# Reshaping a nanobody interface on an HPt domain

The surface this nanobody covers is built almost entirely from helices. It belongs to an HPt domain-containing protein from Ferruginibacter, and it presents a patch of aromatic and aliphatic side chains alongside a more polar stretch of serines, a histidine and charged residues.

Target sequence: MYEAPITIDLSYLYSLTGGDKTFEHMLLTSTVMEVDIMVSGLKAAWESEEPAGIRKYAHSLVSVSAIAGMQQVEGWSRIIDQDFADGKFHPELTELVDNIIASWPAAKSQLEAVIADATSEAGISD

Starting nanobody: QVQLVESGGGLVQPGRSLRLSCAASGYTFRPVFMAWYRQAPGKQRELVASIVLSGDTNYADSVKGRFTISRDNGKNTVYLQMNSLKPEDTAVYYCNVDGQDYWGQGTQVTVSS

A model of the two together, with the target as the first chain:
């Protein structure tokens, strides 16, 4: 298990929300949900050796990773989306796919901590 | 390539309604969020309303209760229903999807007697 923390830089997300804490909370929460779906989809497509699915989820991960501040995941996803678009299964992508999948649990935990802080600042009640 | 086309603006009297729409094309997957911003002359562009894929919405305080954002995920289209319009709502309205750094020409809304 890789223990080094994933670097998350939310400056882009904050530029979108313009300091609106309610929007920040809503956007972070929705983005975390969408990354969960995309990573699960990528994993399933990879295990099934489905080139179209692999590219589909990598493509979607480019934008949601940028919003979530995961520049490493954005970069790995962009390579899969753009550089391997020939409709064939590419086993040499194993490291990129594994990096995306393996990095998400720690990144998710970091984002959930940010969401918890935003909930306190925004005054959102249960 | 993603393209954004805003429409539905116009000149209306105070108290009247307008419905804006914005179609996003060139997107192969549904946007995580869609939003409306507006910019009045001499002012910075400000967030008006946003909606995420789950349907959750957010509004600027100045428009709460008067404006309603909605989206049609089948068409990648976002709408802004603007009721009880006031002169201070006068601005060019722009849509945005997933925070992409490209903007259409916008649609002018003018609220005046």
């Amino acid at each position: 298990m890789y223990e080094a923390p994933i670097t998350i830089d939310l400056s882009y997300l904050y530029s979108l929300t313009g300091g609106d804490k309610t929007f920040e909370h809503m956007l972070l929460t929705s983005t975390v949900m969408e990354v969960d779906i995309m990573v699960s989809g990528l994993k399933a497509a990879w295990e099934s050796e489905e080139p179209a699915g692999i590219r589909k989820y990598a493509h979607s991960l480019v934008s949601v990773s940028a919003i979530a501040g995961m520049q490493q995941v954005e970069g790995w996803s962009r390579i899969i989306d753009q550089d391997f678009a020939d409709g064939k299964f590419h086993p040499e992508l194993t490291e990129l796919v594994d990096n995306i999948i393996a990095s998400w649990p720690a990144a998710k935990s970091q984002l959930e901590a940010v969401i918890a802080d935003a909930t306190s600042e925004a005054g959102i009640s249960d | 390539q993603v393209q954004l086309v805003e429409s539905g603006g116009g000149l209306v009297q105070p108290g009247r309604s307008l419905r804006l729409s914005c179609a996003a094309s060139g997107y192969t997957f549904r946007p995580v969020f869609m939003a409306w911003y507006r910019q009045a002359p001499g002012k910075q562009r400000e967030l008006v309303a946003s909606i995420v894929l789950s349907g959750d919405t957010n509004y600027a305080d100045s428009v709460k209760g008067r404006f309603t954002i909605s989206r049609d995920n089948g068409k990648n289209t976002v709408y802004l229903q603007m009721n009880s319009l006031k002169p201070e709502d006068t601005a060019v309205y722009y849509c945005n999807v997933d925070g992409q750094d490209y903007w259409g020409q916008g649609t002018q809304v003018t609220v005046s007697s």

Every structure and binding outcome here is a prediction drawn from a modelled interface, and none is measured. Residues are numbered sequentially along each chain, without an antibody numbering scheme. Each round mutates the best design so far, called the parent, and is judged against it.

## CDR3 and CDR2 against the helices

Round 1 tries G99M, and the predicted binding outlook is neutral. In the parent, CDR3 residue Gly99 makes a backbone hydrogen bond to the target's Tyr12. Methionine keeps that bond and lays its flexible side chain against target Tyr12, Leu16, Leu27 and Ile67, while the binder's Asp98 gains contact with target Ser63. The extra packing brings no clear benefit, perhaps because ordering a long side chain costs about as much as burying it returns. Gly99 stays.

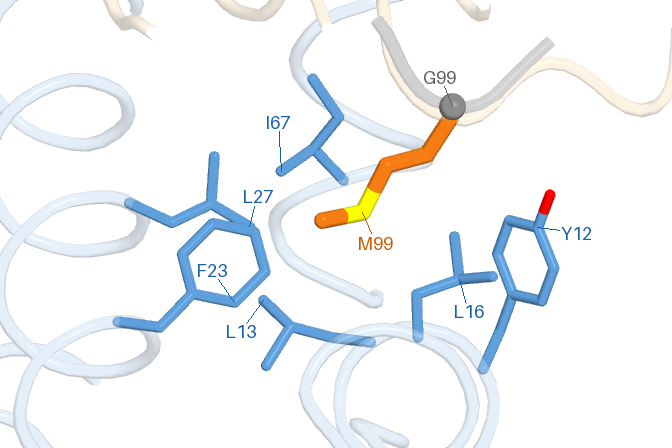
G99M is shown with the old residue in gray, the new one in orange and target residues, including Tyr12, Leu16, Leu27 and Ile67, in blue. The close-ups each come from a single predicted structure, whose polar contacts are dashed; the discussion ignores those that don't recur across predictions.

In round 2, D56I is predicted to weaken the association relative to the parent. Asp56 in CDR2 rests against the target's Met26. Isoleucine might seem a natural partner for methionine, but the variant has no reliable bound pose, so its contacts cannot be read. A nonpolar neighbor alone is thin evidence that a position needs a nonpolar residue. The parent keeps Asp56.

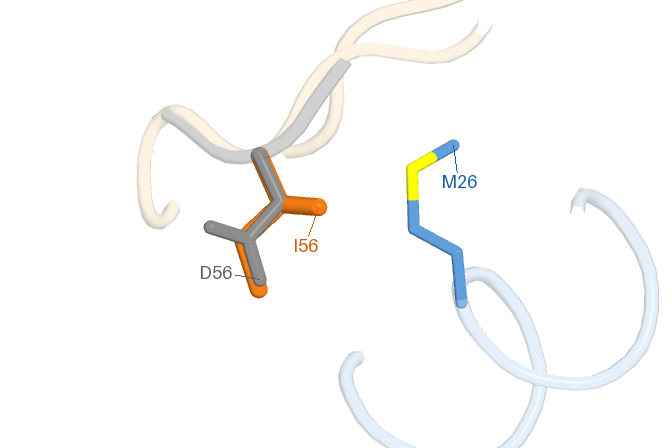
D56I is overlaid on the parent's pose beside target Met26.

Round 3 brings D98Y, and predicted affinity goes down. Asp98 in CDR3 lies against the target's Ile67, whereas the tyrosine variant cannot be placed on the target with confidence. The ring may be too large for the site, or the aspartate may help shape the loop. The mutation is dropped.

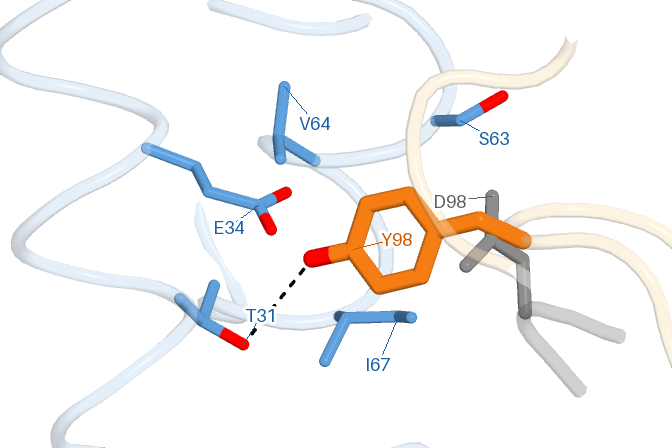
D98Y is shown with target Thr31, Glu34, Ser63, Val64 and Ile67.

When N58F is applied in round 4, binding is expected to strengthen. Asn58 in CDR2 hydrogen-bonds to the target's loop residue Asp20 and touches its Phe23 and Met26. Phenylalanine gives up the hydrogen bond and packs against all of these residues, while the binder's Phe29 loses contact with target Ser60. An aromatic ring probably gains more beside phenylalanine and methionine than the amide gains from a bond for which water competes. N58F joins the parent.

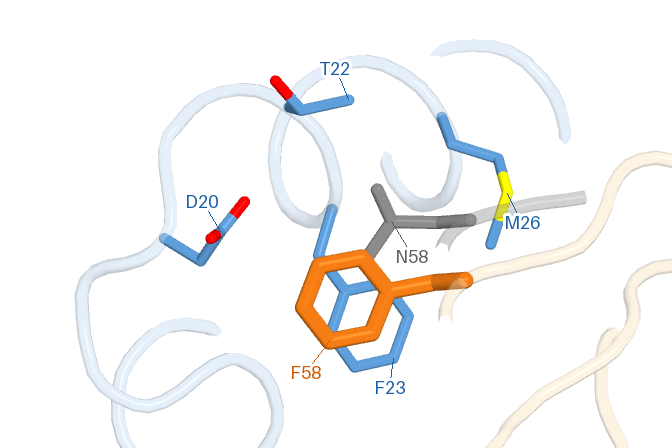
N58F is shown with target Asp20, Thr22, Phe23 and Met26.

## CDR2 around the target's Met26

For V52I in round 5, the computed binding outlook is negative. The binder's Val52 sits against target Met26 and Ser30. Isoleucine adds only a methylene group, yet no dependable pose emerges. This suggests that valine already fills the available space, and it is retained.

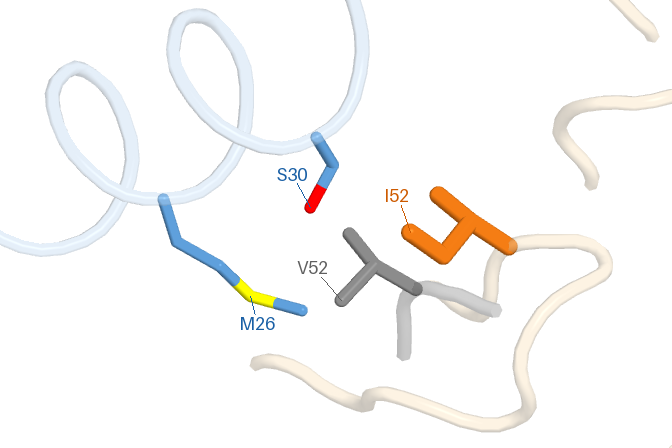
V52I is shown beside target Met26 and Ser30.

Compared with the parent, D56V in round 6 weakens the modelled association. The binder's Asp56 touches target Met26, and with valine there the binding geometry becomes uncertain. Valine and isoleucine both remove a charge and branch close to the backbone, so either lost polarity or a strained CDR2 turn could explain the two results. Asp56 remains.

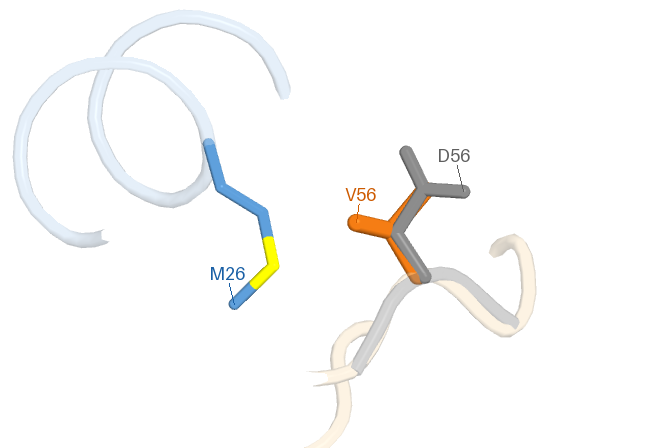
D56V is laid onto the parent's pose next to target Met26.

Round 7 introduces T57G, and predicted affinity is flat. The binder's Thr57 only grazes target Met26, as does glycine. New contacts appear elsewhere: binder Tyr27 hydrogen-bonds to target Ser63, and binder Phe29 and Val52 meet target Ser60 and Leu27, respectively. These shifts add up to no clear advantage, so the parent is unchanged.

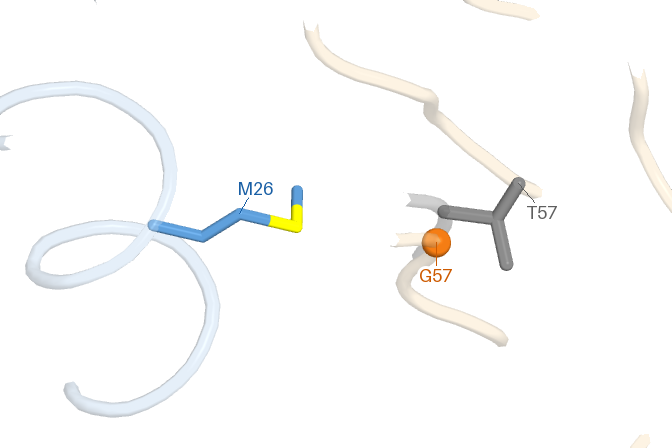
T57G is shown near target Met26.

## The patch around the target's Phe23 and Leu27

With F33G applied in round 8, binding is expected to weaken sharply. In the current parent, CDR1 residue Phe33 nestles against the target's Leu16, Phe23 and Leu27. Glycine removes the entire side chain, and the model finds no convincing complex. The likely cause is a gap over this hydrophobic patch, possibly compounded by a looser backbone. The mutation is discarded.

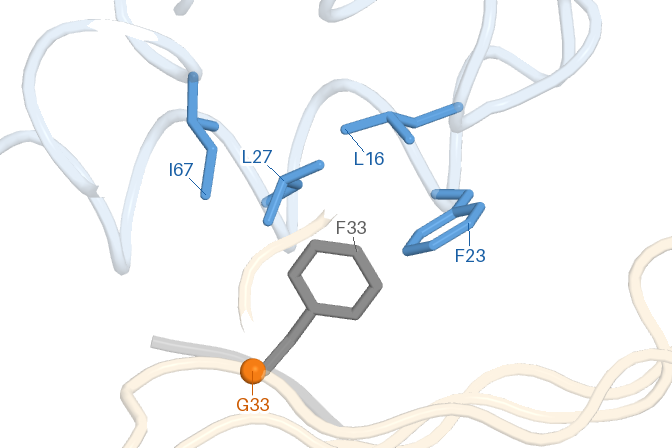
F33G is overlaid on the parent's pose with target Leu16, Phe23, Leu27 and Ile67.

Round 9 combines F58Y + G99W, and the predicted outlook is strongly negative. The parent's Phe58 lies against target Asp20, Phe23 and Met26, and its Gly99 makes the backbone bond to target Tyr12. The double mutant has no trustworthy pose. The added hydroxyl could be awkward to bury, or tryptophan could crowd a site that tolerates flexible methionine, but neither mutation is tested alone. Neither is kept.

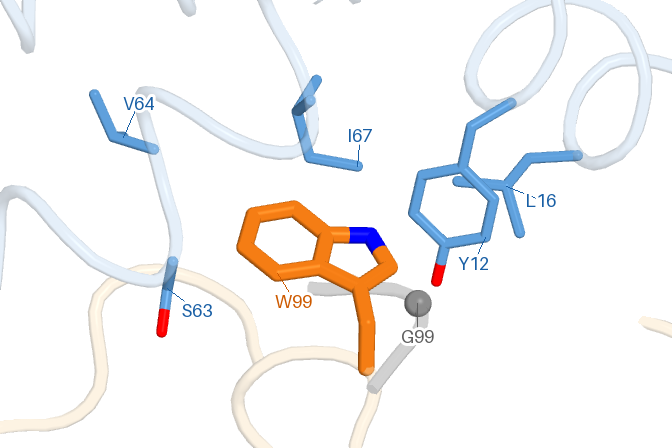
G99W is shown with target Tyr12, Leu16, Ser63, Val64 and Ile67.

Relative to the parent, F33L in round 10 strengthens the predicted association. Leucine keeps the contacts with target Phe23 and Leu27 but no longer reaches Leu16, and the binder's Phe29 picks up contact with target Met38. A smaller, nonplanar hydrophobic side chain may let the surfaces seat together more comfortably, even though it touches less of the target. Leu33 is carried forward.

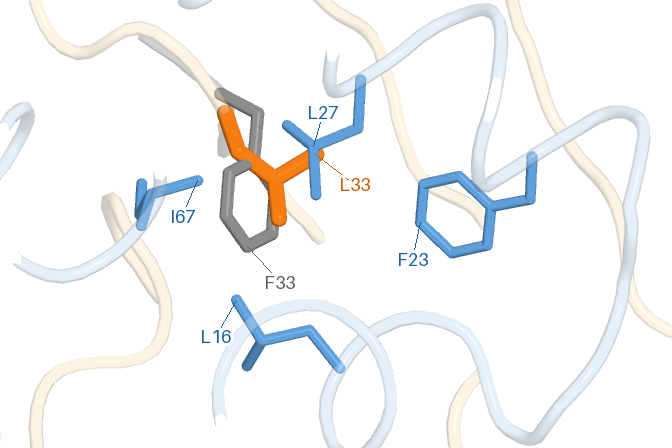
F33L is shown with target Leu16, Phe23, Leu27 and Ile67.

Round 11 tests L33W, and predicted affinity falls steeply. The binder's Leu33 fits against target Phe23 and Leu27, while tryptophan leaves the complex unresolved. Taken with glycine and phenylalanine, this points to a preferred size: enough side chain to cover the patch, but not so much that it holds the partners apart. Leu33 stays.

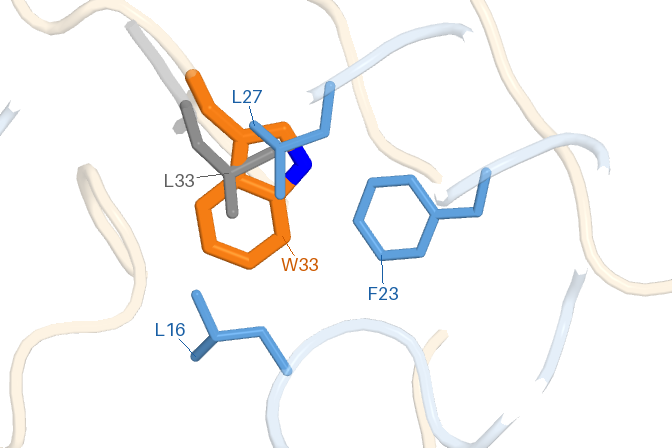
L33W is shown beside target Leu16, Phe23 and Leu27.

When T57V is made in round 12, binding is expected to stay about the same. Valine replaces the threonine hydroxyl with a methyl group, and either residue merely brushes target Met26. Since glycine is also neutral here, this CDR2 side chain probably contributes little to the interface. The parent keeps Thr57.

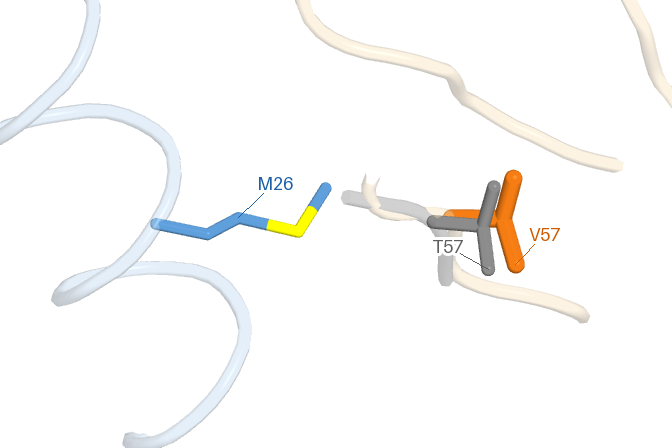
T57V is shown near target Met26.

For L33K + L53V in round 13, the modelled binding outlook is strongly negative. In the parent, Leu33 covers target Phe23 and Leu27, and Leu53 in CDR2 leans on target Glu34. The variant yields no credible bound arrangement. Burying a lysine charge in a nonpolar patch would be costly, and the shorter valine might lose its reach, but their effects cannot be separated. Both leucines remain.

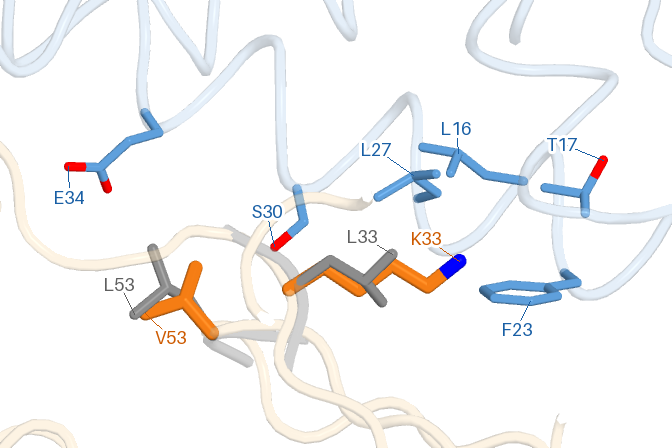
L33K + L53V is laid onto the parent's pose among target residues including Phe23, Leu27, Ser30 and Glu34.

## The polar stretch around the target's His59, Ser60 and Ser63

In round 14, F29S is predicted to strengthen the association relative to the parent. Phe29 in CDR1 contacts target Met38 and Ser60, whereas serine keeps only Ser60. The contacts alone do not explain the gain. The ring's partners vary between earlier models, which may mean it is never well seated and that a small polar residue suits this area better. Ser29 passes into the parent.

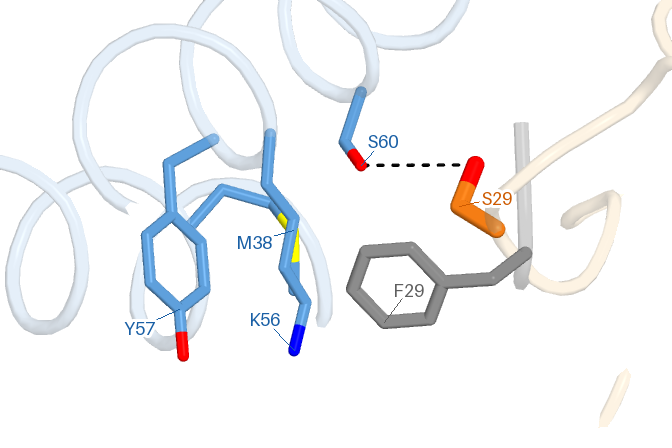
F29S is shown with target Met38, Lys56, Tyr57 and Ser60.

Round 15 makes Q100A, and computed affinity drops. Gln100 in CDR3 lightly touches the target's Tyr12 and Ser63, and alanine retains only the faint contact with Tyr12. So small a change is an incomplete explanation, although reach toward Ser63 or support for the loop may matter. The mutation is set aside.

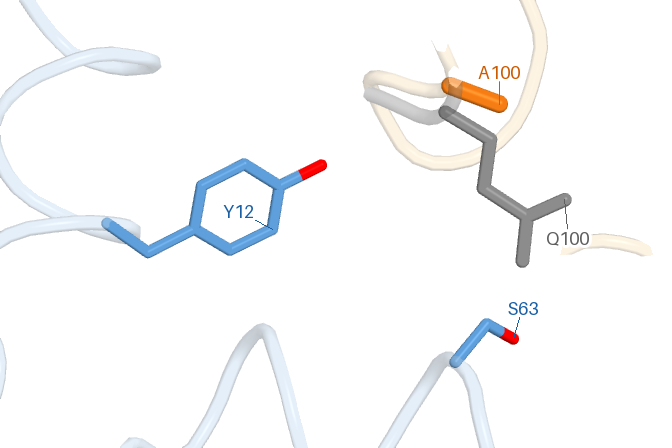
Q100A is shown beside target Tyr12 and Ser63.

## The CDR loops across the helical face

When L33F + F58G is applied in round 16, binding is expected to weaken greatly. The parent's Leu33 contacts target Phe23 and Leu27, and its Phe58 contacts target Asp20, Phe23 and Met26. With both changed, no pose can be assigned reliably. The pair reverses the favorable mutation of round 10 and removes the ring gained in round 4, so it plausibly disturbs packing around Phe23 from two directions. Each mutation's share is unknown, and the parent stands.

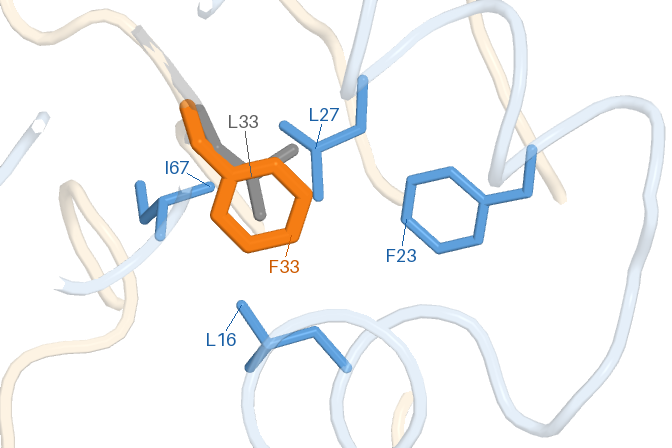
L33F is overlaid on the parent's pose with target Leu16, Phe23, Leu27 and Ile67.

Round 17 pairs T28I + Q100Y, and the predicted binding outlook is positive. In CDR1, Thr28 hydrogen-bonds to target His59, which isoleucine only skims. In CDR3, the glancing contacts of Gln100 give way to a backbone hydrogen bond between Tyr100 and target Tyr12, along with packing against target Ser63. The binder's Tyr27 also settles against target Arg55 and Asp81. Closer seating of both loops may outweigh the lost bond, but the gain can be credited only to the pair. Both mutations are kept.

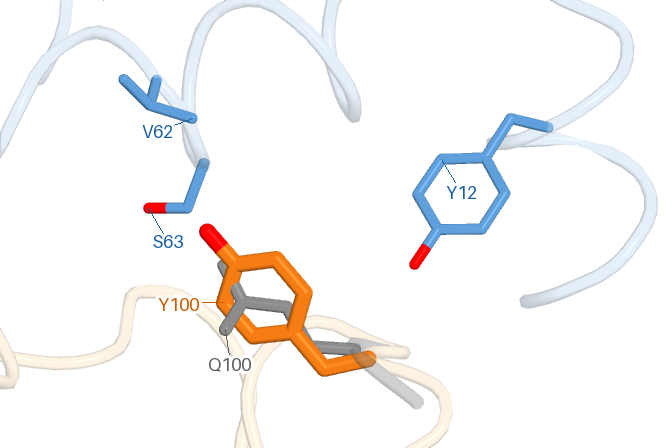
Q100Y is shown with target Tyr12, Val62 and Ser63.

## The whole interface

The best design overall comes from round 17 and carries T28I + F29S + F33L + N58F + Q100Y. It is predicted to bind far better than the starting nanobody, and its interface is modelled with confidence.

Final nanobody: QVQLVESGGGLVQPGRSLRLSCAASGYISRPVLMAWYRQAPGKQRELVASIVLSGDTFYADSVKGRFTISRDNGKNTVYLQMNSLKPEDTAVYYCNVDGYDYWGQGTQVTVSS

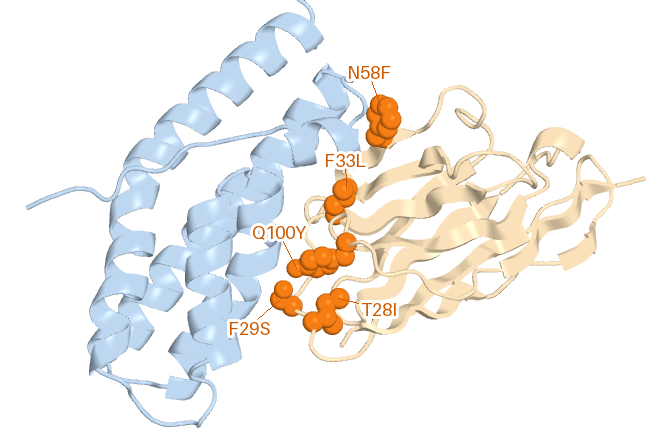
The final complex is shown with the target in pale blue, the binder in pale orange and the side chains that differ from the start as orange spheres.

The predictions favor a binder that covers the target's Phe23, Met26 and Leu27 with nonpolar side chains of well-matched size. Among the residues tried, that means leucine at binder position 33, phenylalanine at 58 and valine at 52. The binder's Leu47 and Ser50 complete the packing around target Phe23, while position 57 appears tolerant of change.

Around this core, the models favor a mix of polar bonds and packing. Binder Tyr27 hydrogen-bonds to target Arg55, His59 and Asp81. Binder Arg30 forms a salt bridge with target Glu34, which the binder's Val32 and Leu53 also touch. CDR3 residues Asp98, Gly99 and Tyr100 make backbone hydrogen bonds to target Tyr12, and Asp98 also bonds to target Ser63. A small serine is preferred to phenylalanine at binder position 29, and Ile28 and Tyr100 are favored together.

The predictions argue against glycine or tryptophan at binder position 33, isoleucine at 52, valine or isoleucine in place of Asp56, tyrosine at 98 and alanine at 100. Lysine at 33, valine at 53, tyrosine or glycine at 58 and tryptophan at 99 appear only in unfavorable pairs, so they call for caution. On this target, predicted binding seems to depend more on how well a side chain fits than on how much it touches.